# Mutating a minibinder against a histidine phosphatase family protein

Target, a histidine phosphatase family protein from Actinomycetota: MELVLVRHAQPEWSRDRTARVDPGLTERGRRQAQLAAGRLAERAFDRLLVSTATRARETAAPLGELRPAVALEEREWLHEIHMPAHWEGTPQEEVDRTFREARVRSREDWWQGIPGGESFGDFHARVTAGLDGELADLGLERDQHGFWQLPDRLPERVVMVAHAGTNSVVLGHLLGLEPQPWEWERFASDHASLTVLRTAPIGSGHIFSLQYFSDVEHLPAELVTA

Starting binder, 83 residues: SKEQEKQVFLFIYFFFFYFPSDLQLFLDQLEEGNLDDFSEDAVRTLKRLRDLFRRMRRDGDFSPAAVNEFLDVLSGYFERNFN

The two are predicted to dock like this:
Amino acid sequence: MELVLVRHAQPEWSRDRTARVDPGLTERGRRQAQLAAGRLAERAFDRLLVSTATRARETAAPLGELRPAVALEEREWLHEIHMPAHWEGTPQEEVDRTFREARVRSREDWWQGIPGGESFGDFHARVTAGLDGELADLGLERDQHGFWQLPDRLPERVVMVAHAGTNSVVLGHLLGLEPQPWEWERFASDHASLTVLRTAPIGSGHIFSLQYFSDVEHLPAELVTA
Amino acid sequence: SKEQEKQVFLFIYFFFFYFPSDLQLFLDQLEEGNLDDFSEDAVRTLKRLRDLFRRMRRDGDFSPAAVNEFLDVLSGYFERNFN
Repeated sequence: MELVLVRHAQPEWSRDRTARVDPGLTERGRRQAQLAAGRLAERAFDRLLVSTATRARETAAPLGELRPAVALEEREWLHEIHMPAHWEGTPQEEVDRTFREARVRSREDWWQGIPGGESFGDFHARVTAGLDGELADLGLERDQHGFWQLPDRLPERVVMVAHAGTNSVVLGHLLGLEPQPWEWERFASDHASLTVLRTAPIGSGHIFSLQYFSDVEHLPAELVTA
Repeated sequence: SKEQEKQVFLFIYFFFFYFPSDLQLFLDQLEEGNLDDFSEDAVRTLKRLRDLFRRMRRDGDFSPAAVNEFLDVLSGYFERNFN
């Protein structure tokens, strides 16, 4: 099985002086999404899983139009680490404590994140549990030694459209790396990039093998953004 | 409005803490925009944060002193405007 992780195209975090929690794409982002879709559509794929975030849905939409026979399946577990949607009413003392603690952060403090937002620990648990559940629904089971057992009938190619943070947690989890609360800094991908893993036989089971990371061959140099 | 300003500065904090790469993108998008509805204090503070962050990235300086300088500017805005 091949798993293709797509980072959403360039988002419009700010428009008309308004910061947006759930932005769509910039003009450049829409062009990136079209080029990624054209490349992904050159080969057949069996499943299209998409984060519920607007920027991810807009990234996936051109691919859905090129391949309408493949259902676009939204997944909440694919969503990026949630920012605090609203800090209104937060006491200044709590803001001051947060900034003070940020200056002296330990590794344990990184896992807790910031008040009102999703913790890194909760984010990591959500993404890894969602991924394991998805793979189990496809019939992939991990044996007592950590090798994947594949069913006789397995999708050949699954596309997931998500985020820098989500895709980095998926990578670390499938490659068996020790979890870190800064995975997206370990795996620095570009907007609308493709990251490809394939199952590879090892003894009587399988592992996930990283084939390509942050591949932007479909983008002209002036359209590459991070 | 004050709520729009608060949201912008909370996004700066979130991106600085979690996604420094997205902070640069966010600050660039704000610079391309028009901030007519923002207070003079907010506009000056945004410019200072942008200049500090650009310097930190250019120099590769994320030392405790540089990080504290950035956070002091950010927390100072909240203290002046929402205390």

In the starting model, binder helix 1 laid aromatic side chains against target M83, W87, F99 and I114. Helix 2 ran along the target loop around W13, and helix 4 met target F99 and R103. All structures and binding effects here were computed predictions, not measurements.

Each candidate was compared with the parent sequence, the best design up to that point. Mutations always refer to the binder.

## Q7E/F15L/L35F

In helix 1, Q7 grazed target A19, V21 and A85, while F15 lay against target W13 and M83. Loop residue L35 touched target R17. With Q7E/F15L/L35F present, the binder's hold was predicted to loosen.

E7 sat near target E88, L15 had no lasting contact, and F35 only brushed target R17. Charge repulsion and lost packing could both have contributed. The parent sequence stayed.

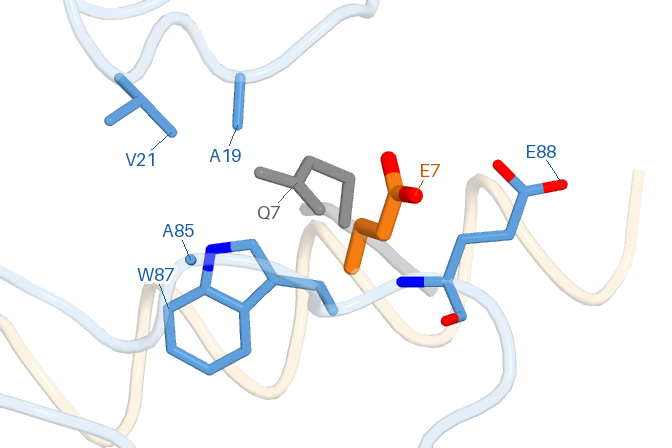
Q7E with target A19, V21, A85, W87 and E88, showing the old side chain in gray, the new one in orange and target residues in blue. In every panel, a dashed line is a polar contact in that particular model; the discussion ignores those that don't recur across predictions.

## F15H/N68Q

F15 touched target W13 and M83, and N68 in helix 4 hydrogen-bonded to target R103. Variant F15H/N68Q showed a loss in predicted affinity and was dropped.

H15 kept only target M83, and Q68 lost target R103. Like leucine, histidine failed to engage target W13, suggesting that this contact mattered.

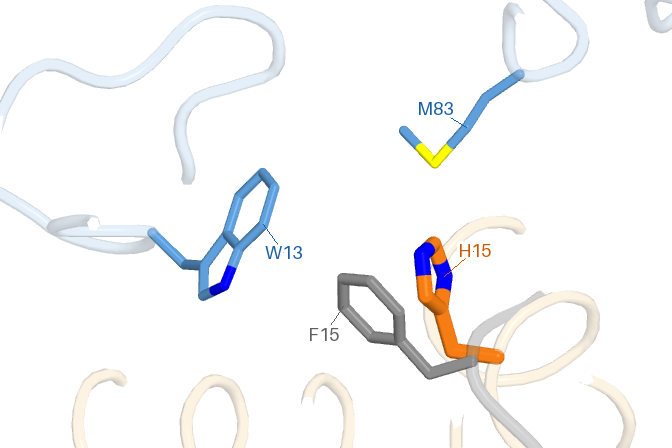
F15H with target W13 and M83.

## Y18I/V67Q/F78M

Y18 in helix 1 touched target G113, I114 and F120 and hydrogen-bonded to the I114 backbone. In helix 4, V67 had no regular partner and F78 rested on target F99. The Y18I/V67Q/F78M mutant looked like an improvement in predicted binding and became the parent sequence.

I18 kept target I114 and F120, along with a main-chain hydrogen bond to target W184. Q67 reached target R103, and M78 moved to target Q92. A compact hydrophobe apparently sufficed at position 18, though no single mutation could be credited.

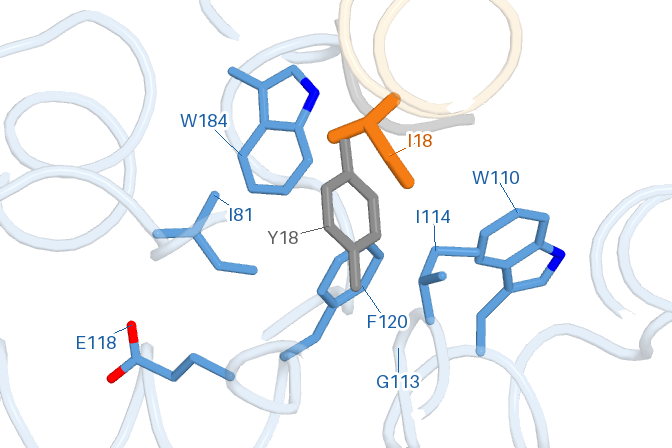
Y18I with target G113, I114, F120 and W184.

## L71A/N83L

L71 in helix 4 lay against target R100, and terminal N83 skimmed target Q92 and E93. With L71A/N83L, the modelled hold stayed about the same.

A71 touched target R103 instead, and L83 met target Q92 and D96. Either these positions were tolerant or the effects cancelled. The parent sequence was kept.

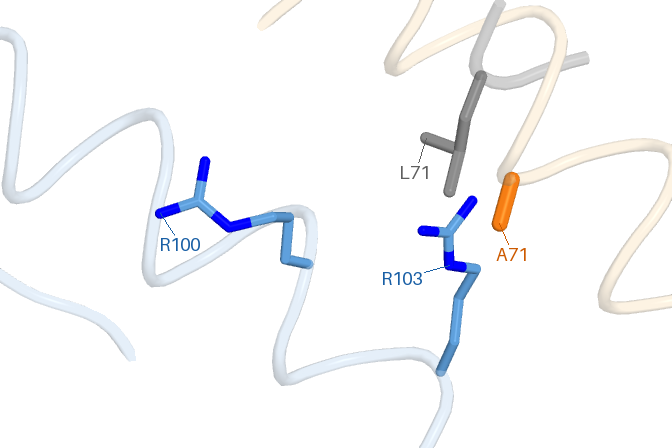
L71A with target R100 and R103.

## F14H/F26Y

F14 in helix 1 contacted target M83, P84 and W87, and F26 in helix 2 covered target W13, S14 and A19. Variant F14H/F26Y lost predicted affinity and was set aside.

Y26 kept the same partners, but H14 lost target W87. A smaller, more polar ring probably suited this hydrophobic patch less well, although a cost from the tyrosine hydroxyl could not be excluded.

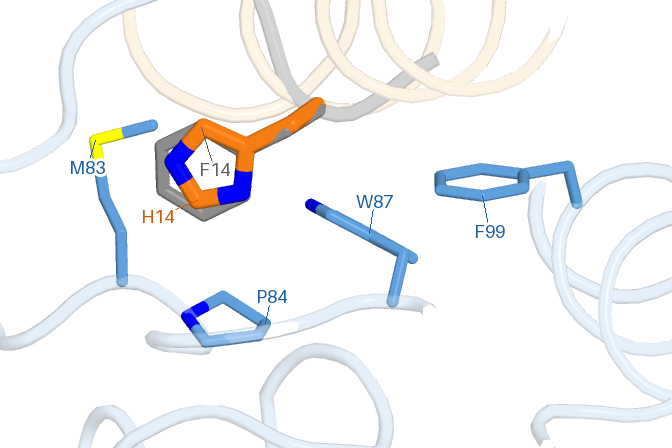
F14H with target M83, P84, W87 and F99.

## S21T/D37R

S21 in helix 2 lay at the edge of target A226, and loop residue D37 formed a salt bridge with target R17. The S21T/D37R mutant looked like a step backward in modelled binding.

T21 sat more closely against target A226, but R37 left the interface. Reversing the charge removed the salt bridge, a plausible cause. The parent sequence remained.

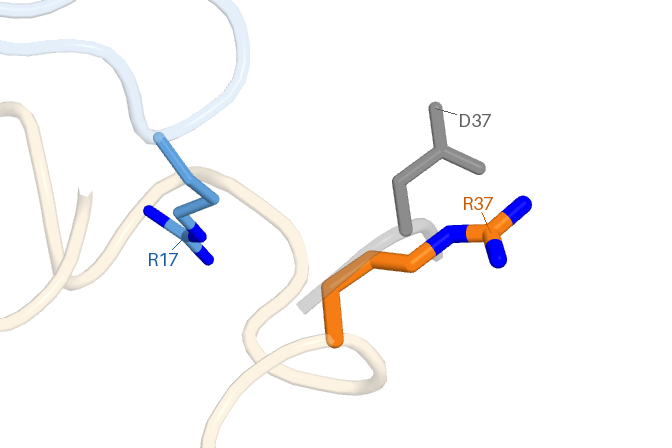
D37R with target R17.

## Y13L/F15M

In helix 1 of the parent sequence, Y13 hydrogen-bonded to target Q92 and touched target V95, D96 and F99. F15 leaned on target W13. With Y13L/F15M, the hold was predicted to tighten, and this candidate became the parent sequence.

The binder shifted on the target. L13 settled against target T98 and F99, and Q7 gained a hydrogen bond to target E88. M15 retained target W13, unlike the earlier leucine and histidine. The smaller residue at 13 and flexible one at 15 may together have let the helix seat better.

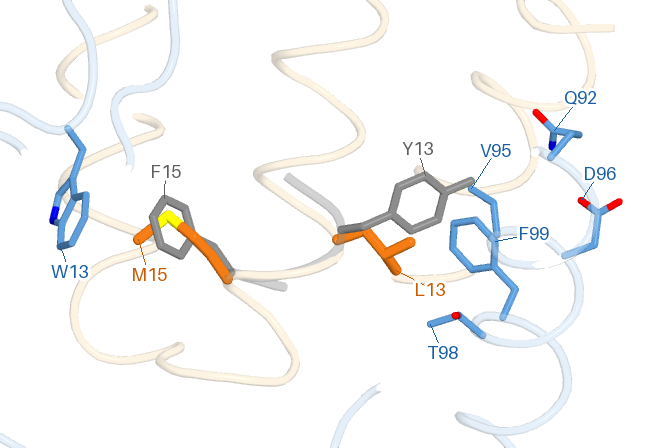
Y13L/F15M with target W13, Q92, V95, D96, T98 and F99.

## L23A/N34G

L23 in helix 2 made no consistent contact with the target, and loop residue N34 only grazed target R17. Variant L23A/N34G gained predicted affinity and was carried forward as the parent sequence.

Contacts at both positions were essentially unchanged, so they did not explain the gain. Elsewhere, F17 picked up target R105, and I18 regained target F120 and W184 while losing I81 and M83. Glycine might have eased the loop's geometry.

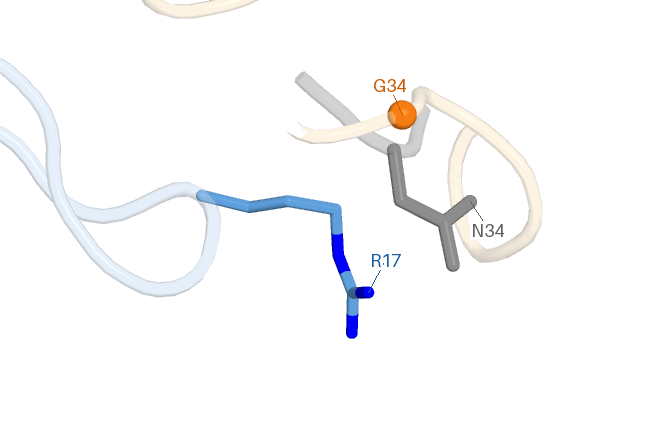
N34G with target R17.

## F17H/D22E/F38W

F17 in helix 1 nestled among target T98, E101, A102, R105, W110, G113 and I114. D22 in helix 2 hydrogen-bonded to target W13, and loop residue F38 lay against target R17. The F17H/D22E/F38W mutant looked like a large step backward in predicted binding and was discarded.

H17 hydrogen-bonded to target R105 but otherwise kept only A102 and I114. E22 added a salt bridge to target R7 and a hydrogen bond to target H191, while W38 scarcely reached target R17. The new polar bonds apparently could not make up for the lost packing.

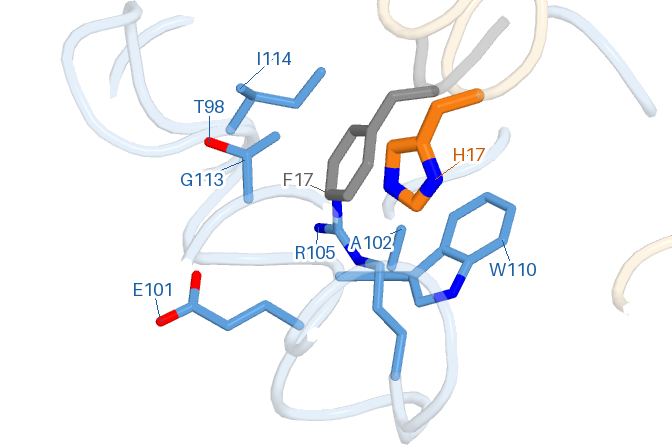
F17H with target T98, E101, A102, R105, W110, G113 and I114.

## F26M/L30Y

In helix 2, F26 spanned target W13, S14 and A19, and L30 touched target R17. With F26M/L30Y, the modelled hold loosened sharply.

M26 kept only target W13, and Y30 lay against target S14 instead of R17. Q7 also lost its hydrogen bonds to the target. Methionine may have been too narrow to cover this loop as a ring did, though L30Y could share the blame. The parent sequence stood.

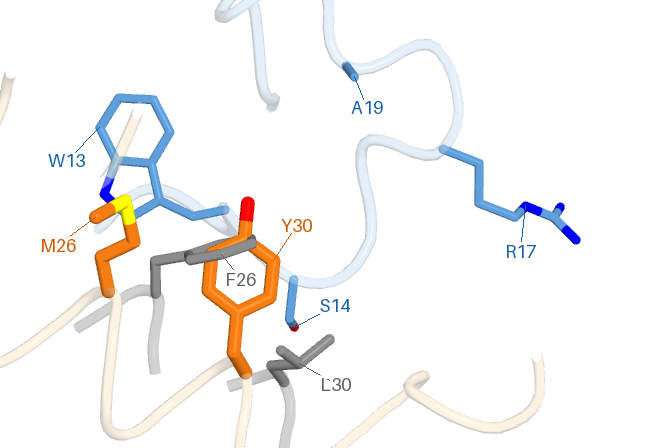
F26M/L30Y with target W13, S14, R17 and A19.

## Q7M/F11L

Q7 hydrogen-bonded to target E88 and the target A19 backbone, and touched target W87. One helical turn away, F11 contacted target W13, A19 and W87. Variant Q7M/F11L showed a large loss in predicted affinity and was not kept.

M7 stayed beside target A19 and E88 but lacked the amide for those bonds. L11 touched only target M83. Both mutations probably weakened the bridge between the target's W13 and W87 loops.

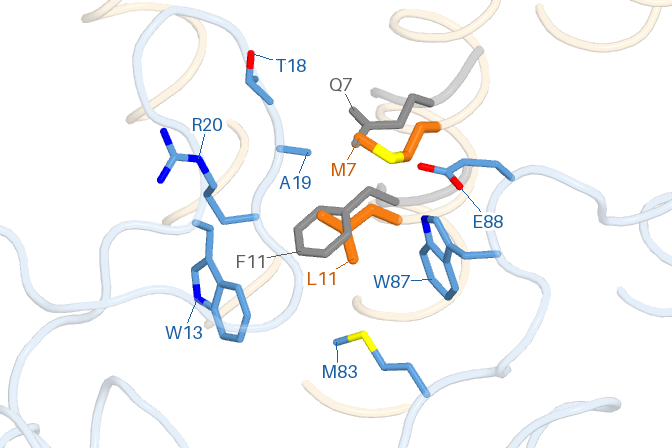
Q7M/F11L with target W13, A19, M83, W87 and E88.

## F38L/L74F/N83A

F38 rested on target R17, L74 in helix 4 met target F99, and N83 brushed target Q92. The F38L/L74F/N83A mutant looked far weaker in the predictions.

None of the new side chains held a contact, and Q7 lost its hydrogen bonds to the target. Leucine at 38 lacked a flat face for the arginine, and phenylalanine at 74 may have fitted poorly beside target F99. The parent sequence was retained.

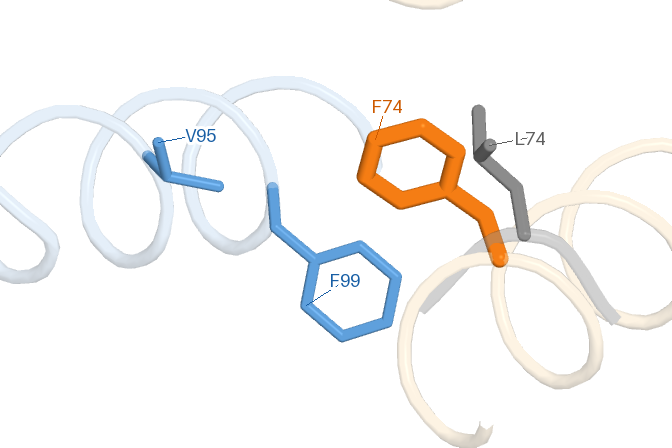
L74F with target V95 and F99.

## Q7H/Q29Y

Q7 linked target A19 and E88, while Q29 in helix 2 hydrogen-bonded to the backbone of target P11, W13 and S14. With Q7H/Q29Y, the hold was predicted to loosen greatly.

H7 touched only target W87. Y29 hydrogen-bonded to target Q10 and touched target T26, but gave up the backbone network. Glutamine's flexible amide can both donate and accept hydrogen bonds, and neither ring seemed able to match its geometry. The parent sequence stayed.

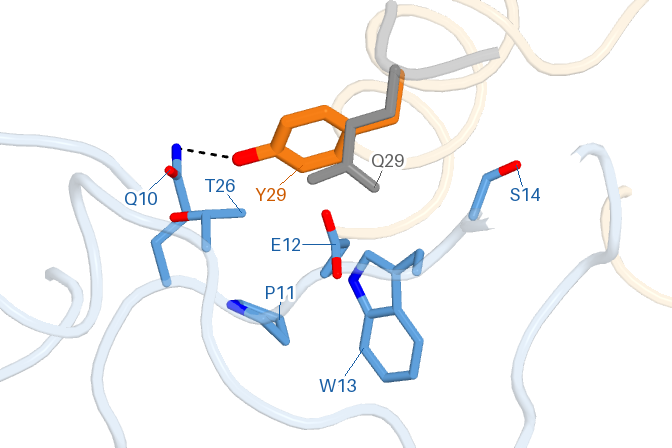
Q29Y with target Q10, P11, E12, W13, S14 and T26.

## F11Y/D37E

F11 sat among target W13, A19 and W87, and D37 paired with target R17. Variant F11Y/D37E suffered a large loss in predicted affinity and was dropped.

Y11 hydrogen-bonded to the target R20 backbone and touched target M83 but, like L11, lost target W87. Q7 also slipped from target A19 and W87. E37 still touched target R17 without the salt bridge, suggesting that length mattered there as well as charge.

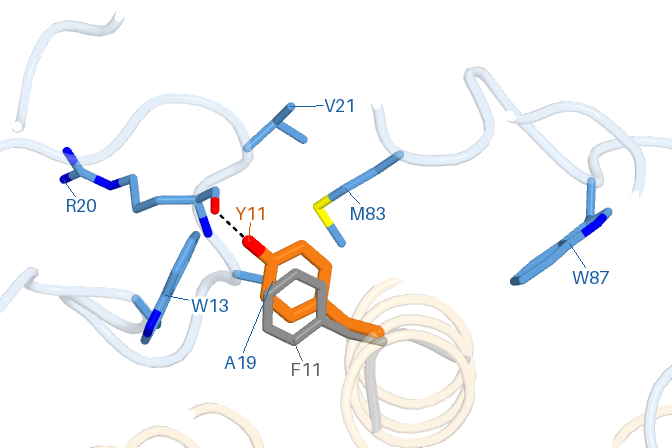
F11Y with target W13, A19, R20, V21, M83 and W87.

## F19H/L74D

F19, in the loop after helix 1, lay against target E80, I81 and W184, and L74 touched target F99. The F19H/L74D mutant looked like a major setback for predicted binding.

H19 kept only target W184. D74 remained beside target F99, placing a charge against a nonpolar ring. Both mutations probably cost hydrophobic packing, and the parent sequence was unchanged.

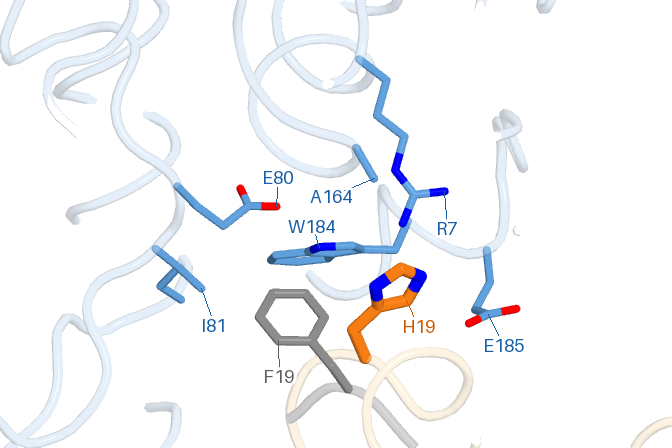
F19H with target E80, I81 and W184.

## What the target wanted from a binder

The best design carried Y13L/F15M/Y18I/L23A/N34G/V67Q/F78M and was predicted to bind far better than the start, with a confidently modelled interface.

Its sequence: SKEQEKQVFLFILFMFFIFPSDAQLFLDQLEEGGLDDFSEDAVRTLKRLRDLFRRMRRDGDFSPAAQNEFLDVLSGYMERNFN

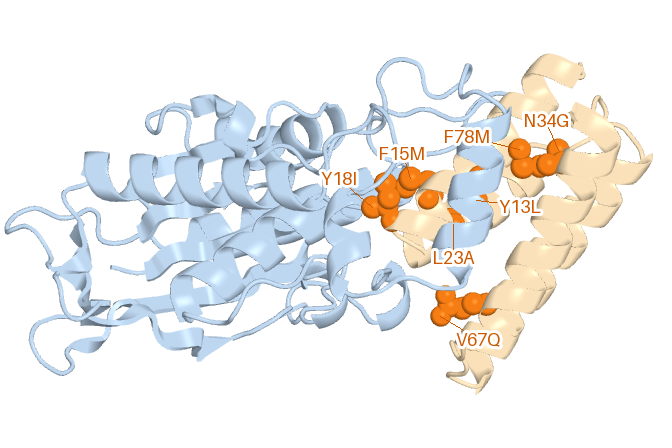
The whole final complex, with the target in pale blue, the binder in pale orange and side chains that differ from the start as orange spheres.

Every candidate combined mutations, so preferences at single positions remained inferences. The predictions favored phenylalanine at binder positions 11 and 14 against target W87, at 17 near target W110 and I114, and at 19 against target I81 and W184. They also favored it at 26 over target W13 and A19, and at 38 against target R17. Nonaromatic hydrophobes suited the spaces between: L13 and L74 at target F99, M15 at target W13, and I18 at target I114 and F120.

The favored polar anchors were Q7 for target A19 and E88, Q29 for the backbone of the target W13 loop, and D37 for target R17.

The predictions argued against histidine in place of interface phenylalanines, acids at 7 or 74, and a reversed or lengthened side chain at 37. Even conservative swaps such as F11Y/D37E fared badly, and new hydrogen bonds did not rescue candidates that gave up established packing.